The starting design is a nanobody against 5-hydroxyisourate hydrolase, resting its three CDR loops and part of its framework on the target's strands and adjoining loops. All structures and binding changes here are computed predictions, not observations.

Target: MADGRPTISTHVLDLATGDPAVGVDVALFRLADDGTPELVSELQTDDDGRIRDLLDGDELSPGEYQLAFDVGGYADEPDAFFQSAALALRISDAGRSYHVPLLLSPYGMSTYRGS

Starting binder: QVQLVESGGGLVQAGGSLRLSCAASGSTDNIAYMGWYRQAPGKQRELVAAILINGTLFYGDFVKGRFTISRGNAKNTVYLQMNSLSVEDTAVYYCAAGLDDEDDPEYNYWGQGTQVTVSS

Numbering runs sequentially along each chain, not by an antibody scheme. Binder Tyr33, Tyr37 and Phe58 gather around target Leu15, and binder Arg45 forms a salt bridge with target Asp19. In CDR3, Asp100 lies against target Tyr112, and Tyr107 against target His11 and Pro20. Each trial alters the working design, the best binder so far, and every swap is in the binder.

Q: What does Leu52→Tyr + Tyr59→Met + Tyr107→Gly do? In CDR2, Leu52 touches target Leu103, while Tyr59 has no lasting contact. Binder Tyr107 also hydrogen-bonds to the backbone of target Val12 and Leu13.

A: The variant is predicted to bind more weakly and cannot be placed reliably. Losing the ring at 107 may cost packing, but no swap is isolated.

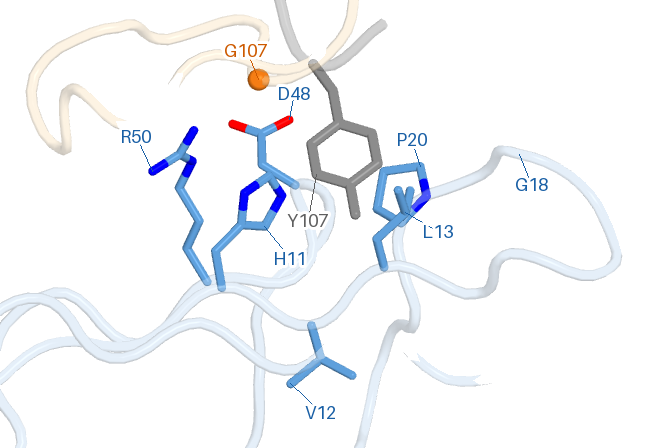
Tyr107→Gly near target His11, Leu13 and Pro20, with the old side chain gray, the new orange and target residues blue. These views use one predicted model apiece and draw its polar contacts as dashes; the text counts only contacts that most of the models share.

Q: How does Ala32→Ile + Tyr59→Val fare? Ala32, in CDR1, rests against target Tyr112.

A: Predicted binding is about unchanged, so the working design stays. Binder Ile32 additionally reaches target Leu103, but the extra hydrophobic contact apparently adds little.

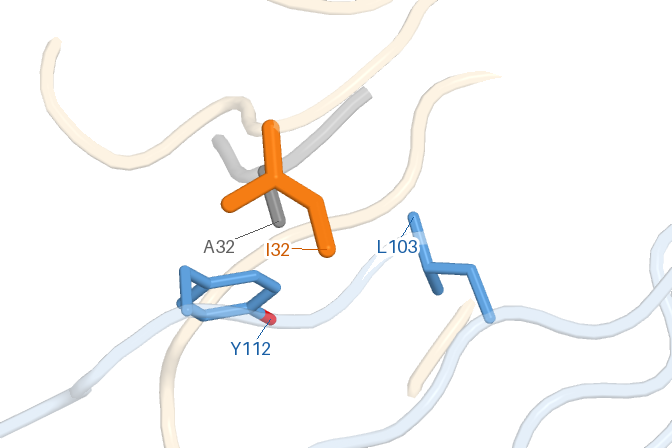
Ala32→Ile beside target Leu103 and Tyr112.

Q: What about Tyr33→Pro + Asp104→Gln + Asn108→Asp? CDR1's Tyr33 covers target Leu13 and Leu15. In CDR3, Asp104 grazes target Arg50, and Asn108 hydrogen-bonds to target Gly18's backbone.

A: The calculation disfavors it and yields no trustworthy pose. Proline may remove useful packing, and binder Asp108 might repel target Asp19.

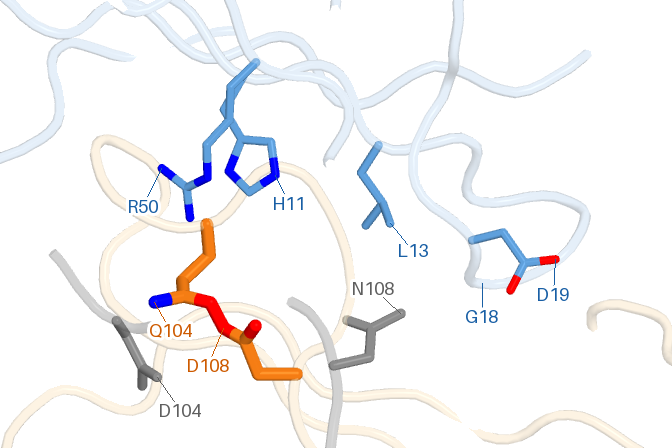
Asp104→Gln + Asn108→Asp, laid onto the earlier pose, near target Gly18, Asp19 and Arg50.

Q: What follows from Tyr59→Trp + Glu102→His? CDR3's Glu102 hydrogen-bonds with target Met1, Ser9 and Arg52.

A: Expected binding stays level, and neither swap is kept. Binder His102 turns to target His99 and Ser115, perhaps an even trade, while the tryptophan finds no steady partner.

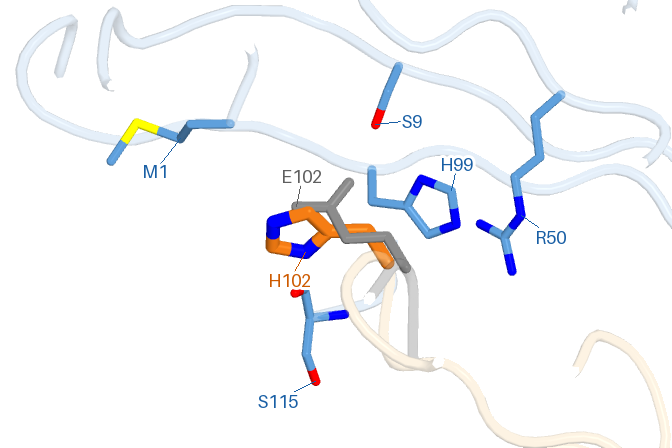
Glu102→His among target Met1, Ser9, His99 and Ser115.

Q: How does Phe58→Pro + Asp100→Glu compare? CDR2's Phe58 contacts target Leu15, Gly108 and Ser110, and binder Asp100 meets target Tyr112, Gly114 and Ser115.

A: The pair is expected to hurt. The pose is uncertain, so lost aromatic packing is only a possible cause.

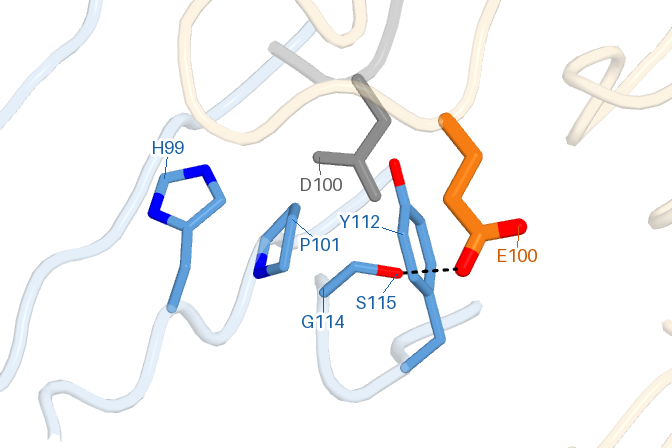
Asp100→Glu near target Tyr112, Gly114 and Ser115.

Q: What does Tyr107→Ser + Asn108→Ser do? The binder's tyrosine spans target His11, Leu13, Asp19 and Pro20, and its asparagine bonds to target Gly18.

A: This variant is predicted to bind far more tightly and becomes the working design. Binder Ser107 hydrogen-bonds to target His11 and Asp48's backbone, and Ser108 keeps the asparagine's bond. Binder Asp100 gains hydrogen bonds to target His11 and Tyr112, though binder Arg45 loses its salt bridge. Smaller side chains probably let CDR3 settle against this polar patch.

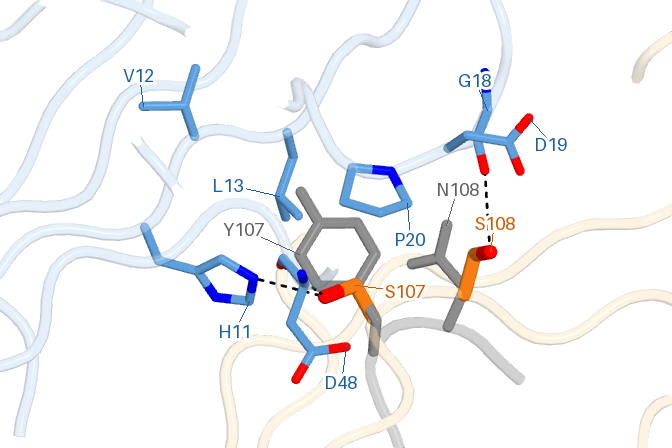
Tyr107→Ser + Asn108→Ser with target His11, Gly18, Pro20 and Asp48.

Q: And Phe58→Ile + Leu99→Ile + Glu102→Leu? Binder Phe58 now lies against target Leu15, Tyr107 and Gly108, while CDR3's Leu99 and Glu102 make only glancing contacts.

A: Much weaker binding is predicted. Binder Leu102 reaches target Ser9 and His99, but binder Ile58 scarcely meets the surface, and Asp100 loses its bonds to target His11 and His99. Either loss could matter.

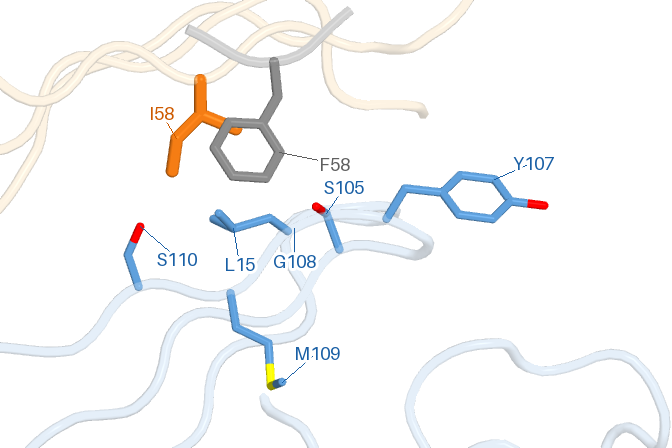
Phe58→Ile near target Leu15, Tyr107 and Gly108.

Q: How does Phe58→Met + Asp100→Ser + Asp104→Gly fare? Binder Asp100 hydrogen-bonds to target His11, His99 and Tyr112, and binder Asp104's backbone to target Arg50.

A: It is strongly disfavored by the calculation, with no dependable pose. Serine may be too short to maintain the aspartate's network, though all three swaps could contribute.

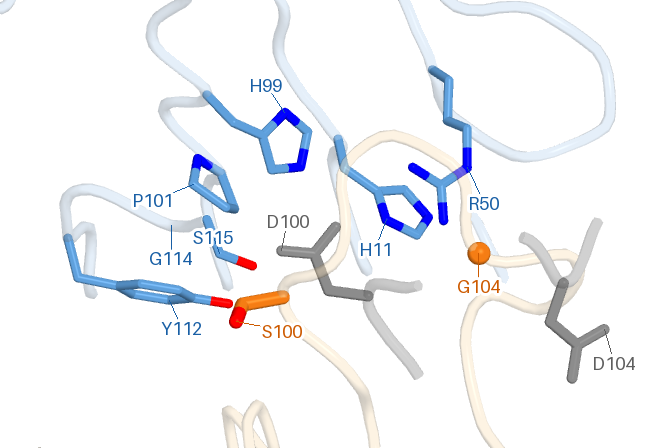
Asp100→Ser + Asp104→Gly with target His11, Arg50, His99 and Tyr112.

Q: What about Ala32→Met + Asp100→His? Binder Ala32 skims target Leu13, Leu103 and Tyr112, and the aspartate holds that same network.

A: The pair is predicted to weaken binding greatly. Methionine packs against all three neighbors and binder Arg45 regains its salt bridge, but histidine merely leans on target Tyr112. The gains apparently cannot replace the aspartate's hydrogen bonds.

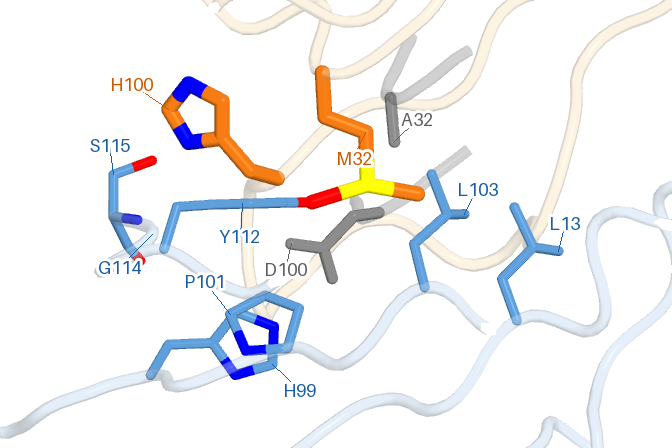
Ala32→Met + Asp100→His near target Leu13, His99, Leu103 and Tyr112.

Q: What follows from Thr56→Asp + Leu99→Gln + Glu106→Gln? CDR2's Thr56 and CDR3's Glu106 lack steady contacts, and binder Leu99 brushes target His11 and Leu13.

A: The set is predicted to bind better and is carried forward. The new side chains touch little, though binder Ile53 now meets target Tyr112. The contacts do not clearly explain the gain.

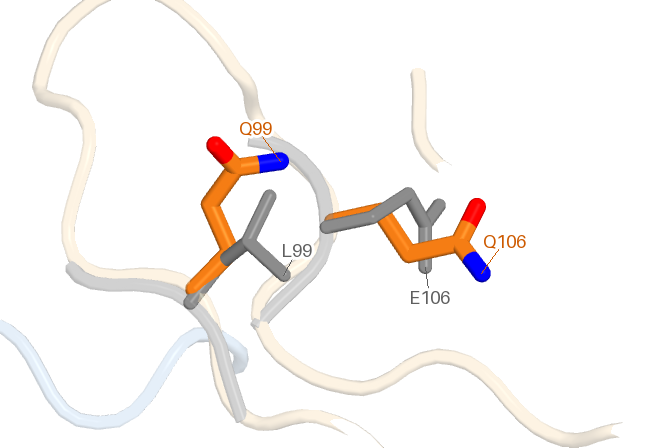
Leu99→Gln + Glu106→Gln, with no target residue close enough to draw.

Q: How does Tyr33→Phe + Asp100→Asn + Glu102→Trp compare? Binder Tyr33 now hydrogen-bonds to target Gly18's backbone, binder Asp100 retains its network, and Glu102's backbone bonds to target Arg52.

A: It is predicted to bind far worse. Phenylalanine loses the hydroxyl's bond, yet asparagine keeps similar partners and tryptophan adds packing against target Met1 and His99. The aspartate's charge may matter, although this trial cannot isolate it.

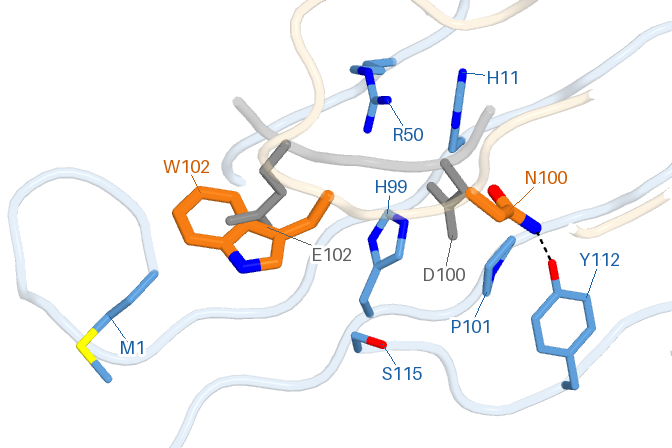
Asp100→Asn + Glu102→Trp among target Met1, His11, His99 and Tyr112.

Q: What does Tyr33→Phe + Asn54→Val + Glu102→Asp do? CDR2's Asn54 lightly touches target Ser110.

A: The calculation sees little difference, and the working design stands. Phenylalanine still covers target Leu13 and Leu15, valine meets target Tyr112, and aspartate forms a salt bridge with target Arg50. The tyrosine's hydroxyl seems dispensable, unless these gains offset its loss.

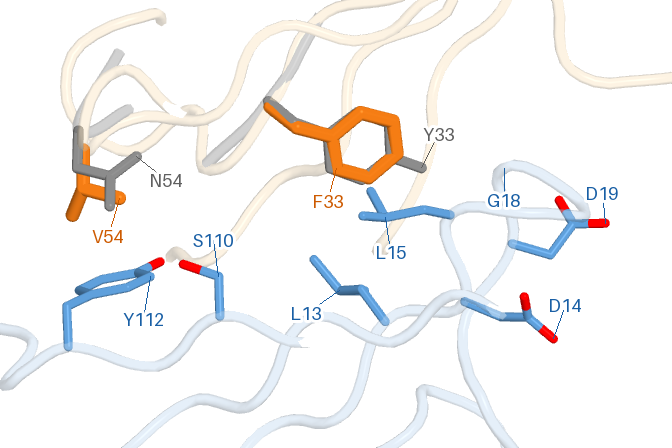
Tyr33→Phe + Asn54→Val with target Leu13, Leu15, Ser110 and Tyr112.

Q: And Asp104→Asn + Ser108→Lys? Binder Asp104 grazes target Arg50, and binder Ser108 bonds to target Gly18's backbone.

A: These swaps are expected to hurt badly. Lysine forms a salt bridge with target Asp19, but binder Ser107 loses hold of target His11, Pro20 and Asp48. The long side chain may dislodge its neighbor.

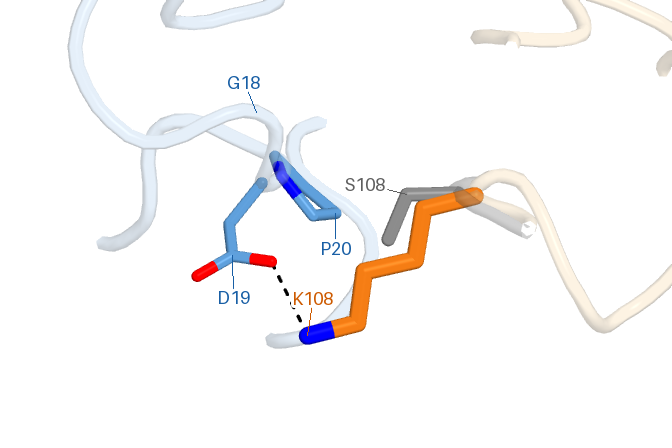
Ser108→Lys beside target Gly18, Asp19 and Pro20.

Q: How does Tyr33→Phe + Gln99→Tyr fare? Binder Tyr33 covers target Leu13 and Leu15, while binder Gln99 just reaches target His11 and Arg50.

A: Predicted binding hardly moves, so neither is adopted. Phenylalanine preserves the leucine contacts and the new tyrosine touches little, again suggesting that the ring matters most at binder position 33.

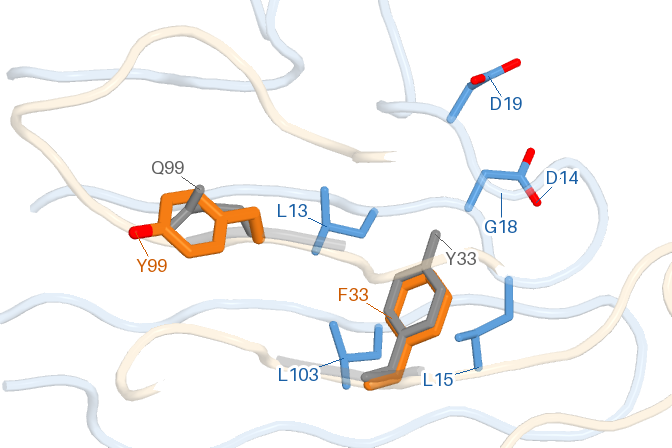
Tyr33→Phe + Gln99→Tyr with target Leu13, Leu15 and Gly18.

Q: What about Leu52→Tyr + Ile53→Thr? In CDR2, Leu52 contacts target Leu15 and Leu103, and Ile53 contacts target Tyr112.

A: Weaker binding is predicted. The new tyrosine hydrogen-bonds to target Ser105, but threonine loses contact and binder Phe58 leaves target Leu15. Lost hydrophobic packing may outweigh the added bond.

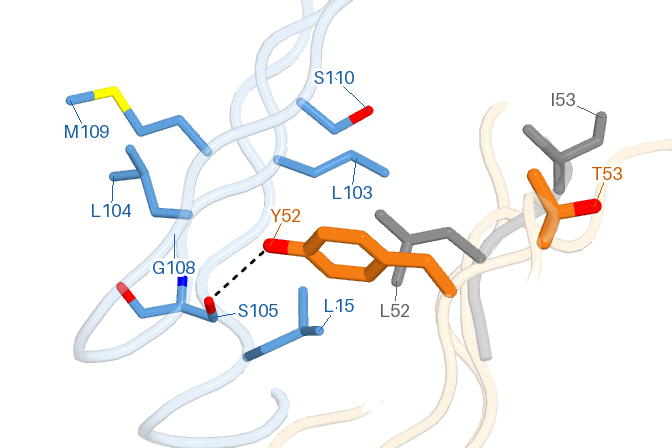
Leu52→Tyr + Ile53→Thr near target Leu15, Leu103 and Ser105.

Q: What follows from Asp104→Phe + Pro105→Arg? These CDR3 residues brush target Arg50 and Asp48, respectively.

A: The calculation disfavors the pair. Both replacements only skim target Asp48 and Arg52, so contacts explain little. Altered loop shape or charge could be responsible.

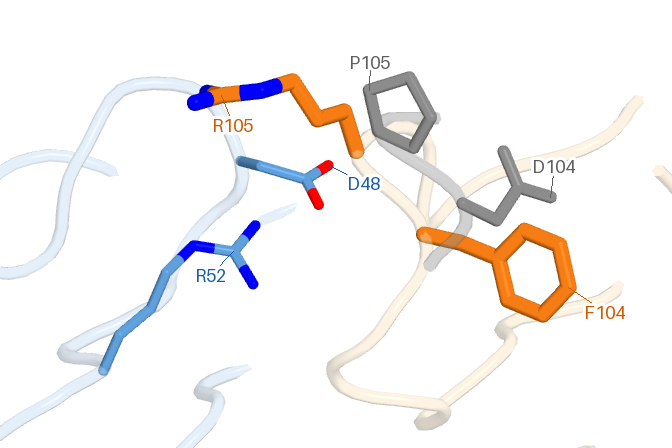
Asp104→Phe + Pro105→Arg near target Asp48 and Arg52.

Q: How does Leu52→Ala + Ile53→Val compare? The leucine still sits against target Leu15 and Leu103, the isoleucine against target Tyr112.

A: The swaps are predicted to strengthen binding, and both join the working design. Alanine touches little, and valine keeps target Tyr112. Binder Tyr33 now reaches target Leu103, and binder Asp56 hydrogen-bonds to target Ser110. Trimming CDR2 plausibly lets its neighbors approach.

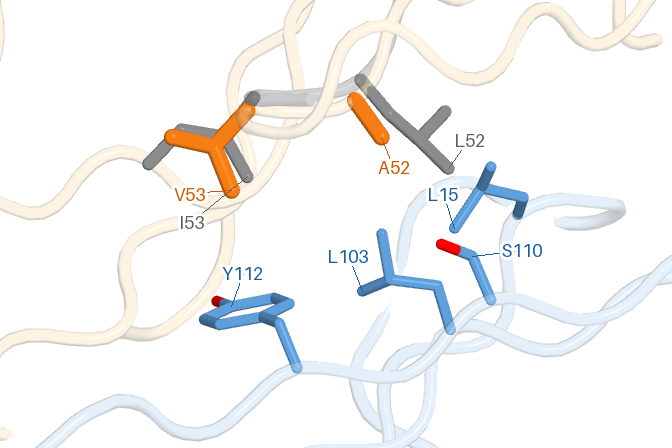
Leu52→Ala + Ile53→Val with target Leu15, Leu103, Ser110 and Tyr112.

Q: What does Ala32→Arg + Ser107→Gly do? Binder Ala32 makes only light contacts, while Ser107 hydrogen-bonds to target His11 and Asp48.

A: The variant is predicted to bind much more weakly. Glycine loses those bonds, and arginine lies against target Tyr112, which loses its bond to binder Asp100. Both swaps may disturb CDR3's polar network.

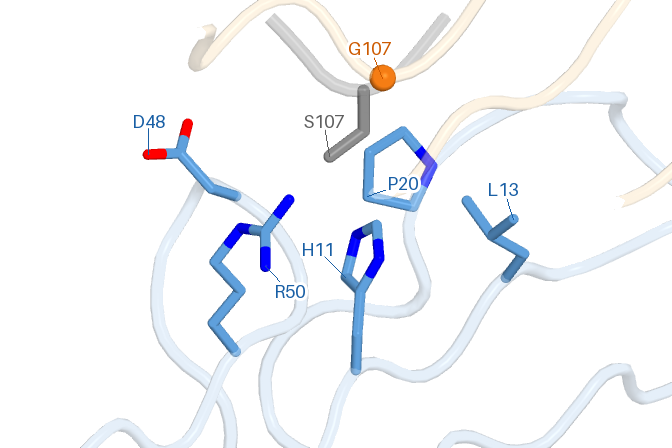
Ser107→Gly near target His11, Pro20 and Asp48.

Q: And Ala50→Trp + Ser107→Tyr? CDR2's Ala50 grazes target Leu15, and the serine bridges target His11 and Asp48.

A: Far worse binding is predicted. Tryptophan packs broadly, including against target Leu15 and Leu103, but binder Tyr33 and Tyr37 lose contacts. The new tyrosine bonds to target Asp48 but not His11. Bulk at either site may spoil the fit.

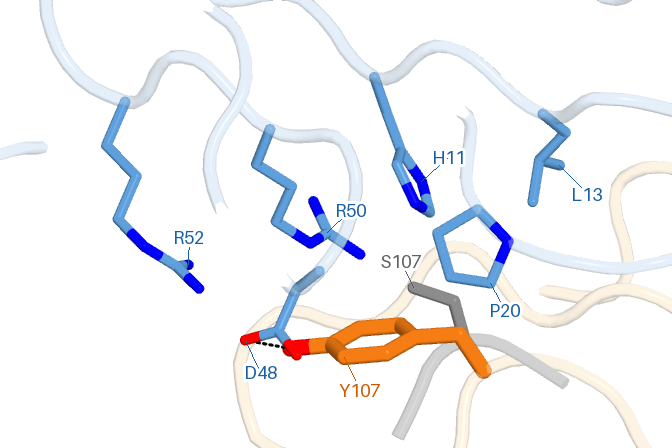
Ser107→Tyr near target His11, Pro20 and Asp48.

The best design, predicted to bind far more tightly than the start, carries Leu52→Ala + Ile53→Val + Thr56→Asp + Leu99→Gln + Glu106→Gln + Tyr107→Ser + Asn108→Ser. Its interface is modelled with confidence.

Final binder: QVQLVESGGGLVQAGGSLRLSCAASGSTDNIAYMGWYRQAPGKQRELVAAIAVNGDLFYGDFVKGRFTISRGNAKNTVYLQMNSLSVEDTAVYYCAAGQDDEDDPQSSYWGQGTQVTVSS

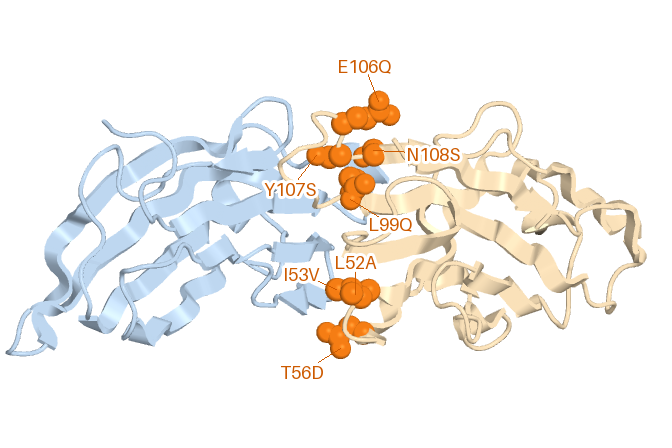
The final complex, target pale blue and binder pale orange, with side chains that differ from the start as orange spheres.

Because swaps always come in groups, preferences at single positions are inferences. The predictions favor a compact, polar CDR3. Binder Asp100 bonds to target His11, His99 and Tyr112 and pairs with target Arg50. Binder Ser107 links target His11 and Asp48, and binder Ser108 holds target Gly18's backbone.

Around target Leu15, they favor aromatic rings at binder positions 33 and 58, with phenylalanine apparently tolerated at 33, alongside the framework's unchanged Tyr37. CDR2 does best with a small residue at 52, a modest hydrophobic one at 53 against target Tyr112, and aspartate at 56 facing target Ser110.

The predictions disfavor variants that replace binder Asp100 or Phe58, put large aromatics at 50 or 52, place glycine or tyrosine at 107, or put lysine at 108. On this target, a new contact is seldom expected to repay the loss of CDR3's hydrogen bonds.